What a nanobody needs to hold an L7Ae-family protein

The target is a ribosomal L7Ae/L30e/S12e/Gadd45 family protein from Alicyclobacillus sp. SO9.

Target sequence: MIGLARKAGKVSVGSTASFAAVTNRSANAGLLAVDAGGNTSKKFRDKCAFYNIPLLEVFSKEELGRACGRNEATLVTVNDPGFAAKLIEYSGEN

The binder is a nanobody, and residues in both chains are numbered sequentially as shown.

Starting nanobody, the first template: DVQLQESGGGLVQAGGSLRLSCAASGSIDSFYLMGWWRQAPGKEREFVARISSSGYTRLADSVKGRFTISIDSAENTLALQMNRLKPEDTAVYYCFAFSDDLYWGQGTQVTVSS

Computed backbone of the complex, before any changes:
């Protein structure tokens, strides 16, 4: 399993941390679980759009969780410009 | 160190089909994404398709409805089924795998004749 959890300070995991990373402009990309729902998902989409943060809806809660050393995660931000750019490019979203 | 090896390329007439395979030396479940890019002579490489470990896919608009991407976890391979091939699909097709690092295969030639 992957090194997102091992890049301390380069990701924010969970609702509170992810919203903070978007609003303080440290986020280079947002990740929203494809199987997420409800009001939090809409708010996160709106915040990313407002702050011009690319948003990827590519991974499940389980996949994001494993990537970050958790059972699941609904919201994650990538706070490293290089890694975010690669993830966007190879997800086919740009 | 991960190694990727493509196979299944070749020459085919327009309207035909090919199935590309990509064998990985490491566990295919360890990547965020796997997929395919292609590069035609004299052109920039372009995205073709990608798939997540849970099966969430995206295909480029130019191949949507004709190509299908899949993972065979039992054989530890990625596949690209290419149907209704057109001459403009002629290119070298590269398998990629993405995790903390980005890995590429050496490429397999697909040539579609009219």
């Amino acid at each position: 399993m992957i090194g997102l959890a091992r890049k301390a300070g380069k990701v924010s995991v969970g609702s509170t941390a992810s919203f903070a990373a978007v609003t303080n402009r440290s986020a280079n990309a947002g990740l929203l679980a494809v199987d997420a729902g409800g009001n939090t998902s809409k708010k996160f989409r709106d915040k990313c759009a407002f702050y011009n943060i690319p948003l990827l809806e590519v991974f499940s809660k389980e996949e994001l969780g494993r990537a970050c050393g958790r059972n699941e995660a609904t919201l994650v931000t990538v706070n490293d410009p290089g890694f975010a750019a690669k993830l966007i490019e190879y997800s086919g979203e740009n | 160190d991960v190694q990727l090896q493509e196979s299944g390329g070749g020459l085919v007439q327009a309207g035909g089909s090919l199935r590309l395979s990509c064998a990985a030396s490491g566990s295919i479940d360890s990547f965020y994404l796997m997929g395919w890019w292609r590069q035609a002579p004299g052109k920039e490489r372009e995205f073709v398709a990608r798939i997540s470990s849970s099966g969430y896919t995206r295909l480029a608009d130019s191949v949507k409805g004709r190509f299908t991407i899949s993972i065979d976890s039992a054989e530890n391979t990625l596949a690209l089924q290419m149907n209704r091939l057109k001459p403009e699909d002629t290119a070298v097709y590269y398998c990629f795998a993405f995790s903390d690092d980005l890995y590429w295969g050496q490429g397999t030639q697909v040539t579609v004749s009219s």

All structures and outcomes here are computed from models of the interface; none has been measured at the bench.

Q: The first mutant carries two replacements, arginine in place of Tyr32 in CDR1 and tyrosine in place of Phe98 in CDR3. In the template, Tyr32 packs against the target's Leu4, Phe59 and Phe83, while Phe98 sits on the target's Phe83, Lys86 and Leu87. Predict the direction in which the pair shifts affinity for the target.

A: Downward, and by a wide margin; predicted affinity drops, so the template stays as it was. The model no longer settles on a reliable way of docking, so there are no new contacts to read. A likely reason is that a charge and an added hydroxyl suit these greasy surroundings poorly, but the two replacements can't be separated here.

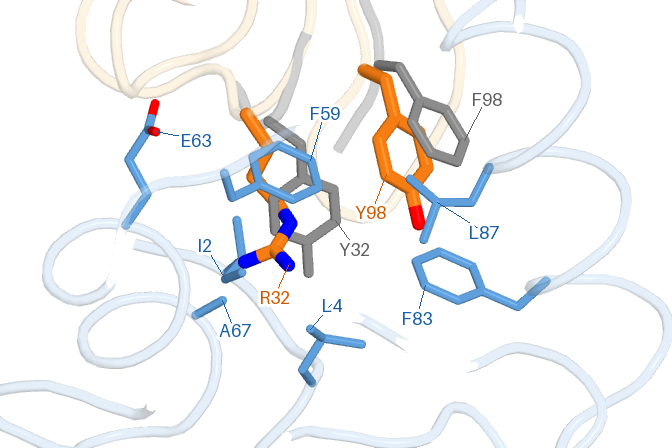
Arginine in place of Tyr32 and tyrosine in place of Phe98, near the target's Leu4, Phe59 and Phe83; old side chains are gray, new ones orange and target residues blue. Each close-up shows one of several predicted models, with close polar atoms joined by dashes; some don't hold up in repeat predictions, and the text doesn't count them.

Q: Next come three replacements: isoleucine in place of Leu33 in CDR1, and tryptophan in place of Ser52 and phenylalanine in place of Tyr56, both in CDR2. Leu33 packs on the target's Phe59 and Ser91. Ser52 touches Phe59 and hydrogen-bonds to Glu63, and Tyr56 packs on Val34 and Ser60. True or false: this mutant binds the target less tightly than the template does.

A: True; it is predicted to bind far less tightly, and the template is kept. Again no dependable docked arrangement emerges. The bulk of tryptophan at position 52 is one plausible culprit, though the other two replacements could share the blame.

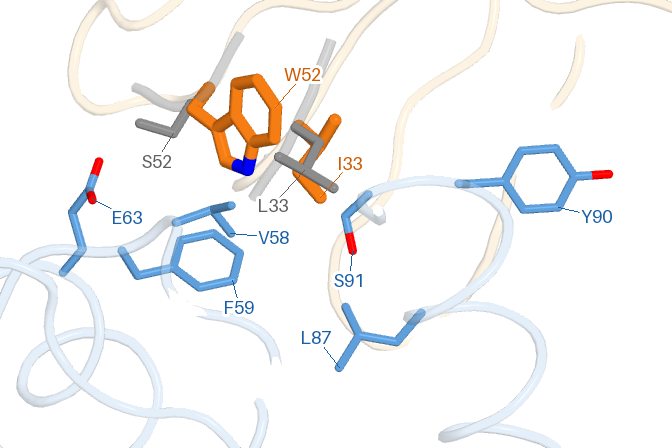
Tryptophan in place of Ser52 and isoleucine in place of Leu33, near the target's Phe59, Glu63 and Ser91.

Q: Stay at position 52, but make a smaller change: threonine in place of Ser52, alone. The serine touches the target's Phe59 and hydrogen-bonds to its Glu63. Does the replacement weaken the interaction between the binder and the target?

A: No, the interaction is predicted to tighten, and threonine joins the template. Thr52 keeps the hydrogen bond to Glu63 and the contact with Phe59, and now packs on Val58 too. The likely reason is that threonine's extra methyl group adds nonpolar contact while its hydroxyl keeps the polar one.

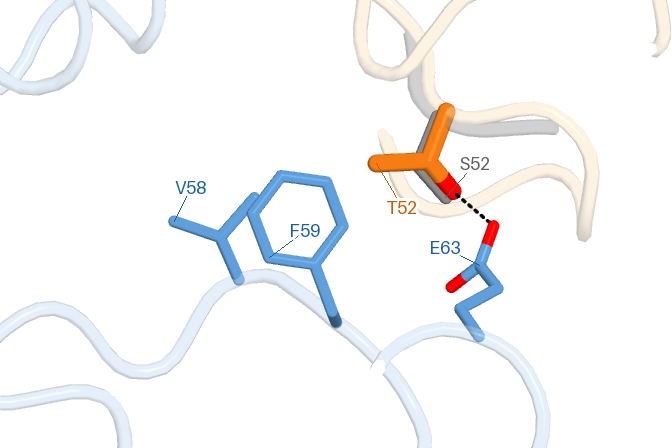
Threonine in place of Ser52, near the target's Val58, Phe59 and Glu63.

Q: Now phenylalanine in place of Tyr56 in CDR2, with tyrosine in place of both Phe96 and Leu102 in CDR3. Tyr56 packs on the target's Val34 and Ser60; Phe96 and Leu102 both pack on its Tyr90. How does this mutant alter the way the binder recognises the target?

A: Recognition is predicted to worsen greatly, so the template is unchanged. The docked position is too uncertain to give new contacts, and three replacements arrive together. The result can't say which of them does the harm.

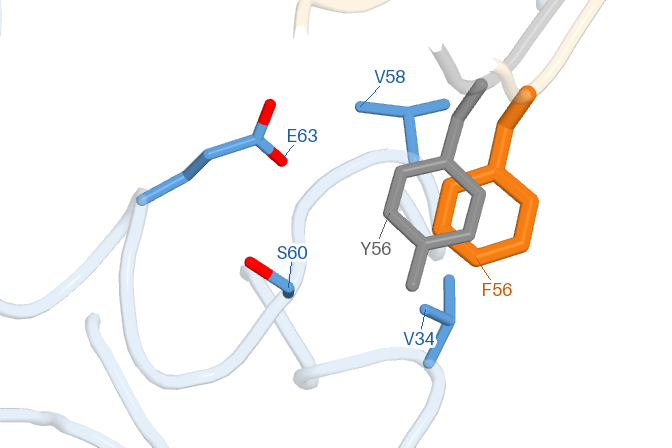
Phenylalanine in place of Tyr56, near the target's Val34, Ser60 and Glu63.

Q: Consider serine in place of Arg58 in CDR2, together with tryptophan in place of Phe96 in CDR3. Arg58 packs on the target's Gly92 and Glu93 and forms a salt bridge with Glu93; Phe96 packs on Tyr90. What's the likely effect?

A: Likely a large loss in binding, and the template stands. Ser58 is left with only faint contact to Ser91 and Gly92, while Trp96 still packs on Tyr90, now joined there by the binder's Phe98. Losing a positive charge opposite Glu93 is a reasonable explanation, although the tryptophan may contribute.

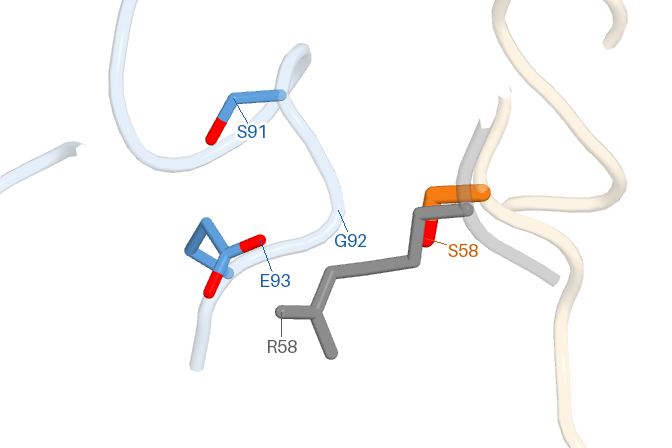
Serine in place of Arg58, near the target's Ser91, Gly92 and Glu93.

Q: What about proline in place of Ser53 in CDR2? This serine hydrogen-bonds to the target's Glu63 through both its backbone and its side chain, and its side chain also reaches Arg66. What's the verdict?

A: Neutral. Predicted binding is about the same, and the template keeps its serine. Pro53 only grazes Glu63, so hydrogen bonds vanish at little apparent cost. Perhaps the neighbours at 52 and 54, which also bond to Glu63, are enough.

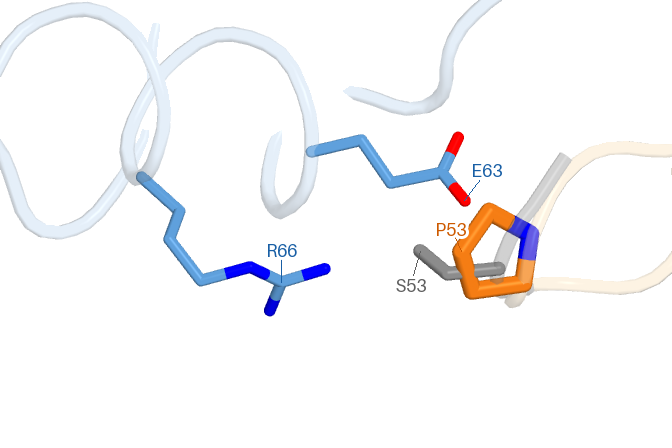
Proline in place of Ser53, near the target's Glu63 and Arg66.

Q: Take arginine in place of Ser30 in CDR1 with aspartate in place of Leu102 in CDR3. Ser30 makes only slight contact with the target's Met1, and Leu102 packs on Tyr90. Predict the direction in which the pair shifts affinity.

A: Neither direction; predicted affinity is about the same, and neither replacement is kept. Arg30 still has only a light contact with Met1. Asp102 gains a salt bridge with the target's Lys86 and a hydrogen bond to Tyr90 while still packing there, and the binder's Phe98 also reaches Tyr90. The contacts alone don't explain why these gains bring no benefit.

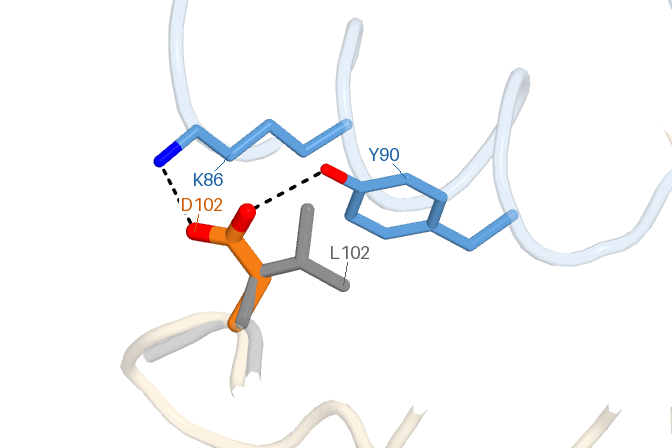
Aspartate in place of Leu102, near the target's Lys86 and Tyr90.

Q: Three replacements again: serine in place of Arg50 in CDR2, with tyrosine in place of Phe96 and isoleucine in place of Leu102 in CDR3. Arg50 packs on the target's Val58 and Ser91, and its side chain hydrogen-bonds to Ser91's backbone. Phe96 and Leu102 pack on Tyr90. True or false: this mutant binds less tightly than the template.

A: True, and by a large predicted margin; the template stays. No trustworthy docked arrangement remains to be inspected. Serine is too short to replace arginine's reach, which may matter, but the combination hides each replacement's share.

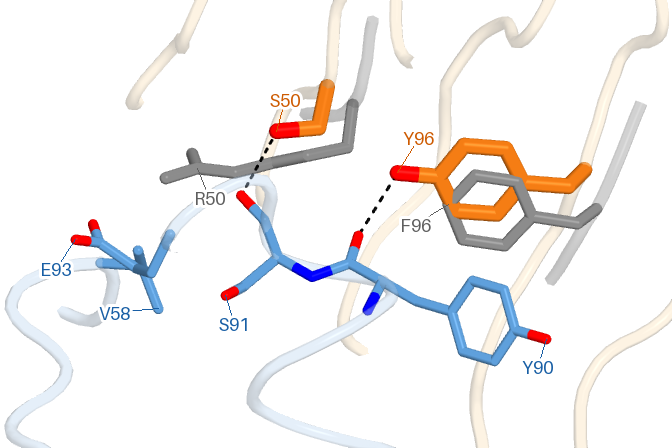
Serine in place of Arg50 and tyrosine in place of Phe96, near the target's Val58, Tyr90, Ser91 and Glu93.

Q: Return to CDR1 with histidine in place of Tyr32, alongside tyrosine in place of Phe96 and methionine in place of Leu102 in CDR3. In the current template Tyr32 packs on the target's Leu4, Phe59 and Ala67, and its side chain hydrogen-bonds to Leu4's backbone. Phe96 and Leu102 pack on Tyr90. Does this mutant weaken the interaction?

A: Yes, it is predicted to weaken it, and the template is retained. His32 keeps only Phe59. Tyr96 still packs on Tyr90 and adds a hydrogen bond to its backbone, and Met102 packs there too. The clearest loss is at position 32, where the smaller, more polar ring covers less of the target, but that remains an inference from a triple change.

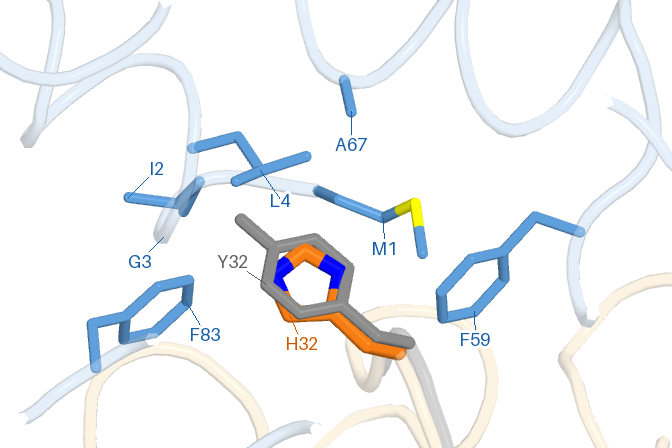
Histidine in place of Tyr32, near the target's Leu4, Phe59 and Ala67.

Q: Now leucine in place of Tyr32 in CDR1 and leucine in place of Ser54 in CDR2. Tyr32 has the contacts just described. Ser54 packs on the target's Glu63 and hydrogen-bonds to it through both backbone and side chain. How does this pair alter the way the binder recognises the target?

A: Recognition is predicted to improve, and both leucines enter the template. Leu32 touches only Phe59, having lost the bond to Leu4. Leu54 packs on Glu62 and Glu63 and keeps its backbone hydrogen bond to Glu63. Added nonpolar contact at 54 may help, but the pair was tested only together, so neither leucine can claim the gain.

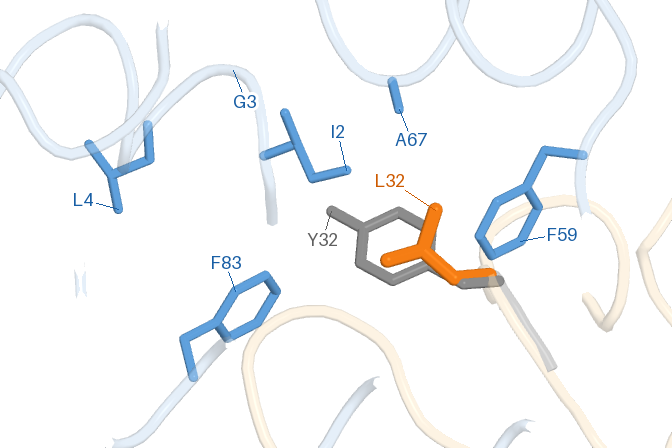
Leucine in place of Tyr32, near the target's Leu4, Phe59 and Ala67.

Q: Proline in place of Ser53 comes back, now with lysine in place of Arg58 in CDR2 and valine in place of Leu102 in CDR3. Ser53 hydrogen-bonds to the target's Glu63 through backbone and side chain. Arg58 makes a salt bridge with Glu93, and its side chain bonds to Gly92's backbone; Leu102 packs on Tyr90. What's the likely effect?

A: Likely a gain in binding, and all three replacements are carried forward. Pro53 and Lys58 make only light contact, the first with Glu63 and the second with Ser91, Gly92 and Glu93. Val102 still packs on Tyr90, where Phe98 now joins it. Lysine at least keeps a positive charge near Glu93, but the contacts don't show where the improvement comes from.

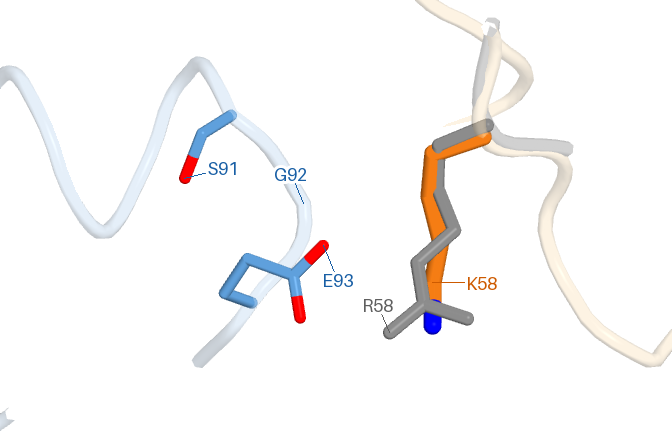
Lysine in place of Arg58, near the target's Ser91, Gly92 and Glu93.

Q: A single replacement in CDR1: asparagine in place of Ser30, which lightly touches the target's Met1 and Ile2. What's the verdict?

A: Neutral. Predicted binding is about the same, and Ser30 stays in the template. Asn30 has the same slight contacts, so one polar residue probably stands in for another at the interface's edge.

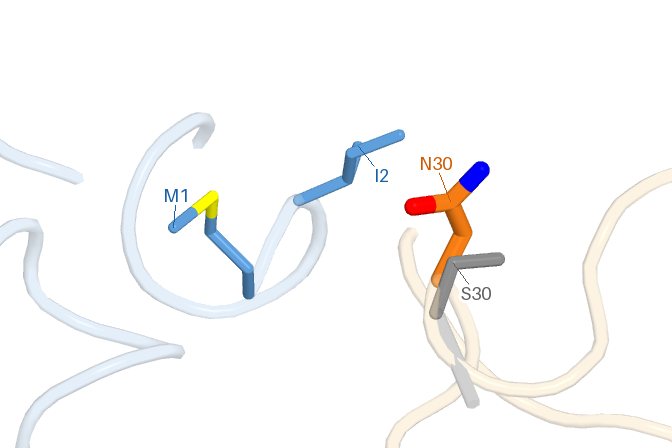
Asparagine in place of Ser30, near the target's Met1 and Ile2.

Q: Next, serine in place of Arg50 and histidine in place of Leu54, both in CDR2. Arg50 packs on the target's Val58 and Ser91, hydrogen-bonds to Ser91's backbone and forms a salt bridge with Glu93. Leu54 packs on Glu62 and Glu63, with a backbone hydrogen bond to Glu63. Predict the direction in which affinity shifts.

A: Downward; predicted affinity drops, and the template is unchanged. Ser50 keeps only the bond to Ser91's backbone. His54 packs on Phe59 and Glu63 and bonds to Glu63 through backbone and side chain. Nearby, Thr52 loses its bond to Glu63, and Tyr56 swaps Val34 and Ser60 for Val58 and Glu93. Loss of arginine's charge beside Glu93 is a likely factor, though histidine's part is unresolved.

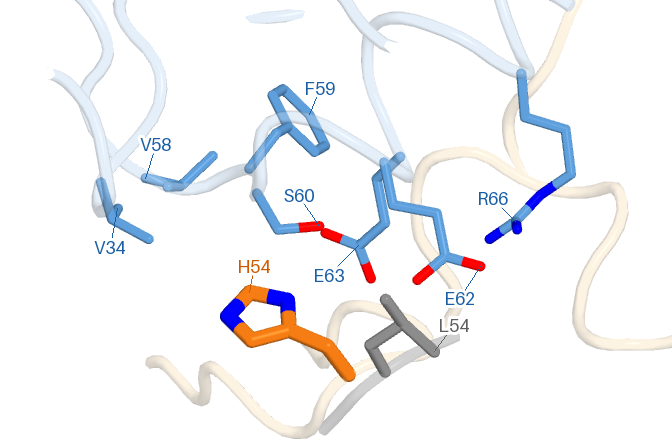
Histidine in place of Leu54, near the target's Phe59, Glu62 and Glu63.

Q: Position 52 again: histidine in place of Thr52, which packs on the target's Val58 and Phe59 and hydrogen-bonds to Glu63. True or false: this mutant binds less tightly than the template.

A: True; predicted binding is far weaker, and threonine stays. Yet His52 keeps every one of those contacts, packs on Glu63 as well, and bonds to Val58's backbone. The losses are next door: Phe47 leaves Ser91, Arg50 leaves Val58 and Tyr56 leaves Ser60. The larger side chain probably disturbs its neighbours.

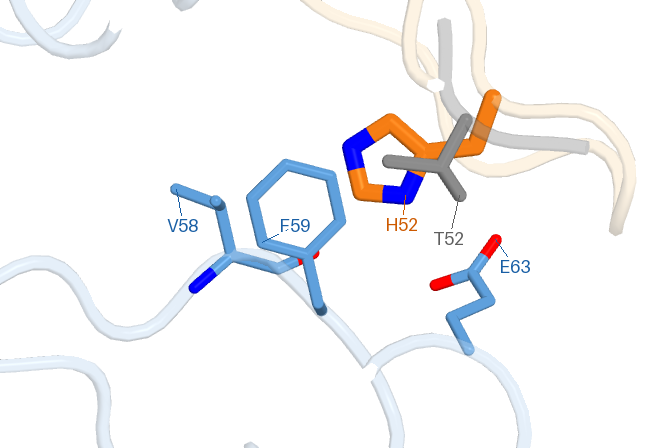
Histidine in place of Thr52, near the target's Val58, Phe59 and Glu63.

Q: What if glycine takes the place of Phe98 in CDR3? The phenylalanine packs on the target's Phe83, Lys86, Leu87 and Tyr90. Does this weaken the interaction?

A: Yes, greatly, by prediction, so the template keeps Phe98. Gly98 has no lasting contact with the target. With no side chain to offer, glycine presumably leaves that nonpolar surface uncovered.

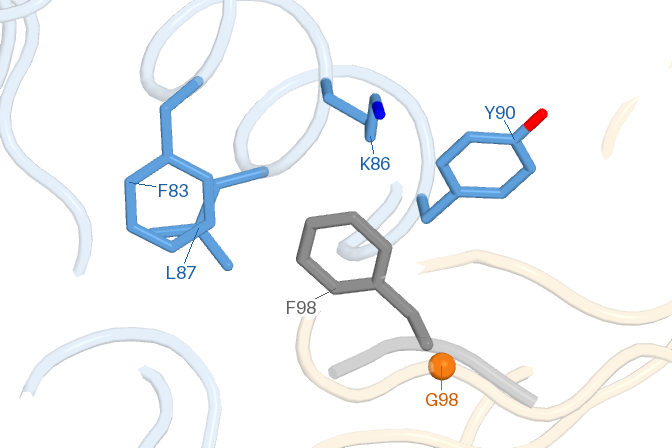
Glycine in place of Phe98, near the target's Phe83, Lys86, Leu87 and Tyr90.

Q: Back to CDR1, with isoleucine in place of Ser30, which brushes the target's Met1 and Ile2. How does this alter recognition?

A: Recognition is predicted to stay about the same, and the template keeps serine. Ile30 holds no steady contact, and since the serine had little to lose, that fits.

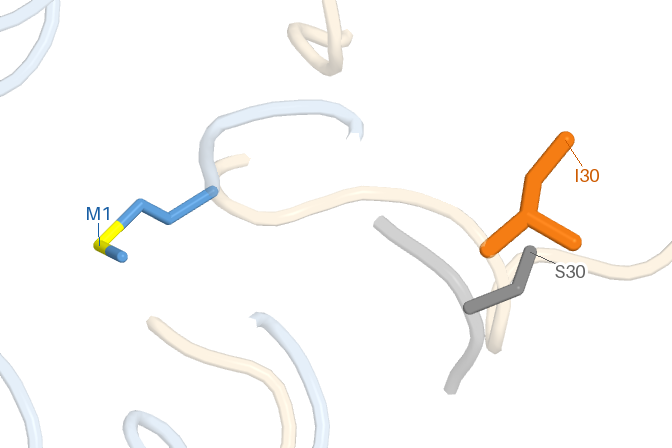
Isoleucine in place of Ser30, near the target's Met1.

Q: Finally, glutamate in place of Asp29 in CDR1. The aspartate makes faint contact with the target's Met1 and Arg66. What's the likely effect?

A: Likely no real change, and Asp29 remains. Glu29 still grazes Arg66 but no longer Met1. The negative charge is preserved, and the contact was slight to begin with.

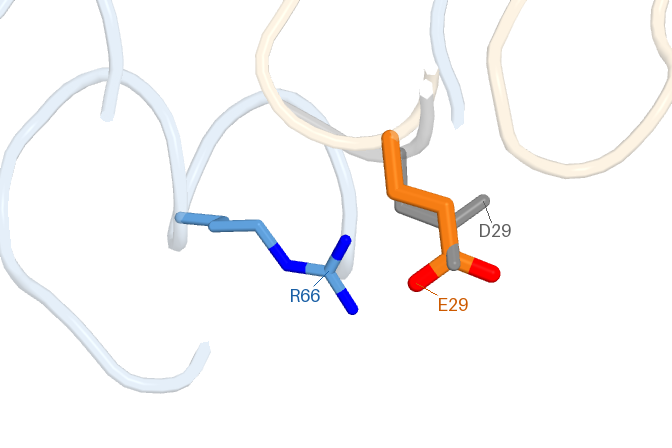
Glutamate in place of Asp29, near the target's Arg66.

The best design is therefore the template formed when proline, lysine and valine entered at 53, 58 and 102. It also carries Leu32, Thr52 and Leu54, and it is predicted to bind far better than the starting nanobody.

Final sequence: DVQLQESGGGLVQAGGSLRLSCAASGSIDSFLLMGWWRQAPGKEREFVARITPLGYTKLADSVKGRFTISIDSAENTLALQMNRLKPEDTAVYYCFAFSDDVYWGQGTQVTVSS

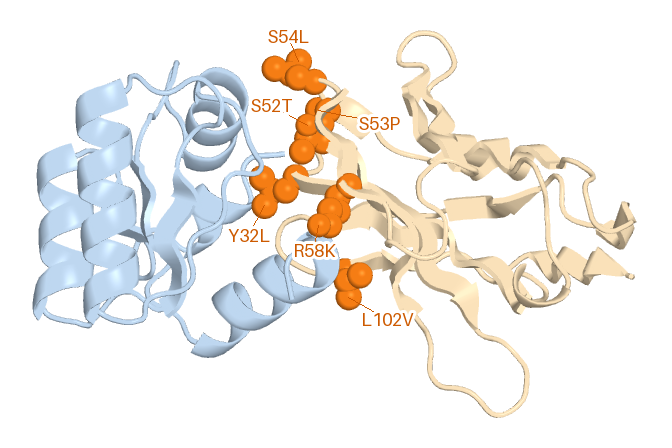
The whole final complex, with the target pale blue, the binder pale orange and the side chains that differ from the start shown as orange spheres.

So what does this target want from a binder? The predictions most clearly favor a large nonpolar aromatic at 98, covering Phe83, Lys86, Leu87 and Tyr90; glycine there is costly. At 52 they favor a small side chain with a hydroxyl, threonine above serine, able to meet Val58, Phe59 and Glu63 without crowding its neighbours as histidine seems to.

Other lessons are more tentative. Leucine at 32, against Phe59, and at 54, beside Glu62 and Glu63, is favored as a pair. Arginine at 50 looks worth keeping for Ser91 and Glu93, and a positive charge at 58 seems wise near Glu93, but the serine replacements at both positions always came with other changes. Phe96 belongs against Tyr90 as far as anyone can tell, since every mutant that altered it fared worse, always in company. Position 102 tolerates more variety, with valine part of a favorable combination.

Proline at 53 is acceptable, and positions 29 and 30 offer little leverage. What the predictions advise against is bulk at 52, an empty space at 98, and counting contacts as if each new one must improve binding.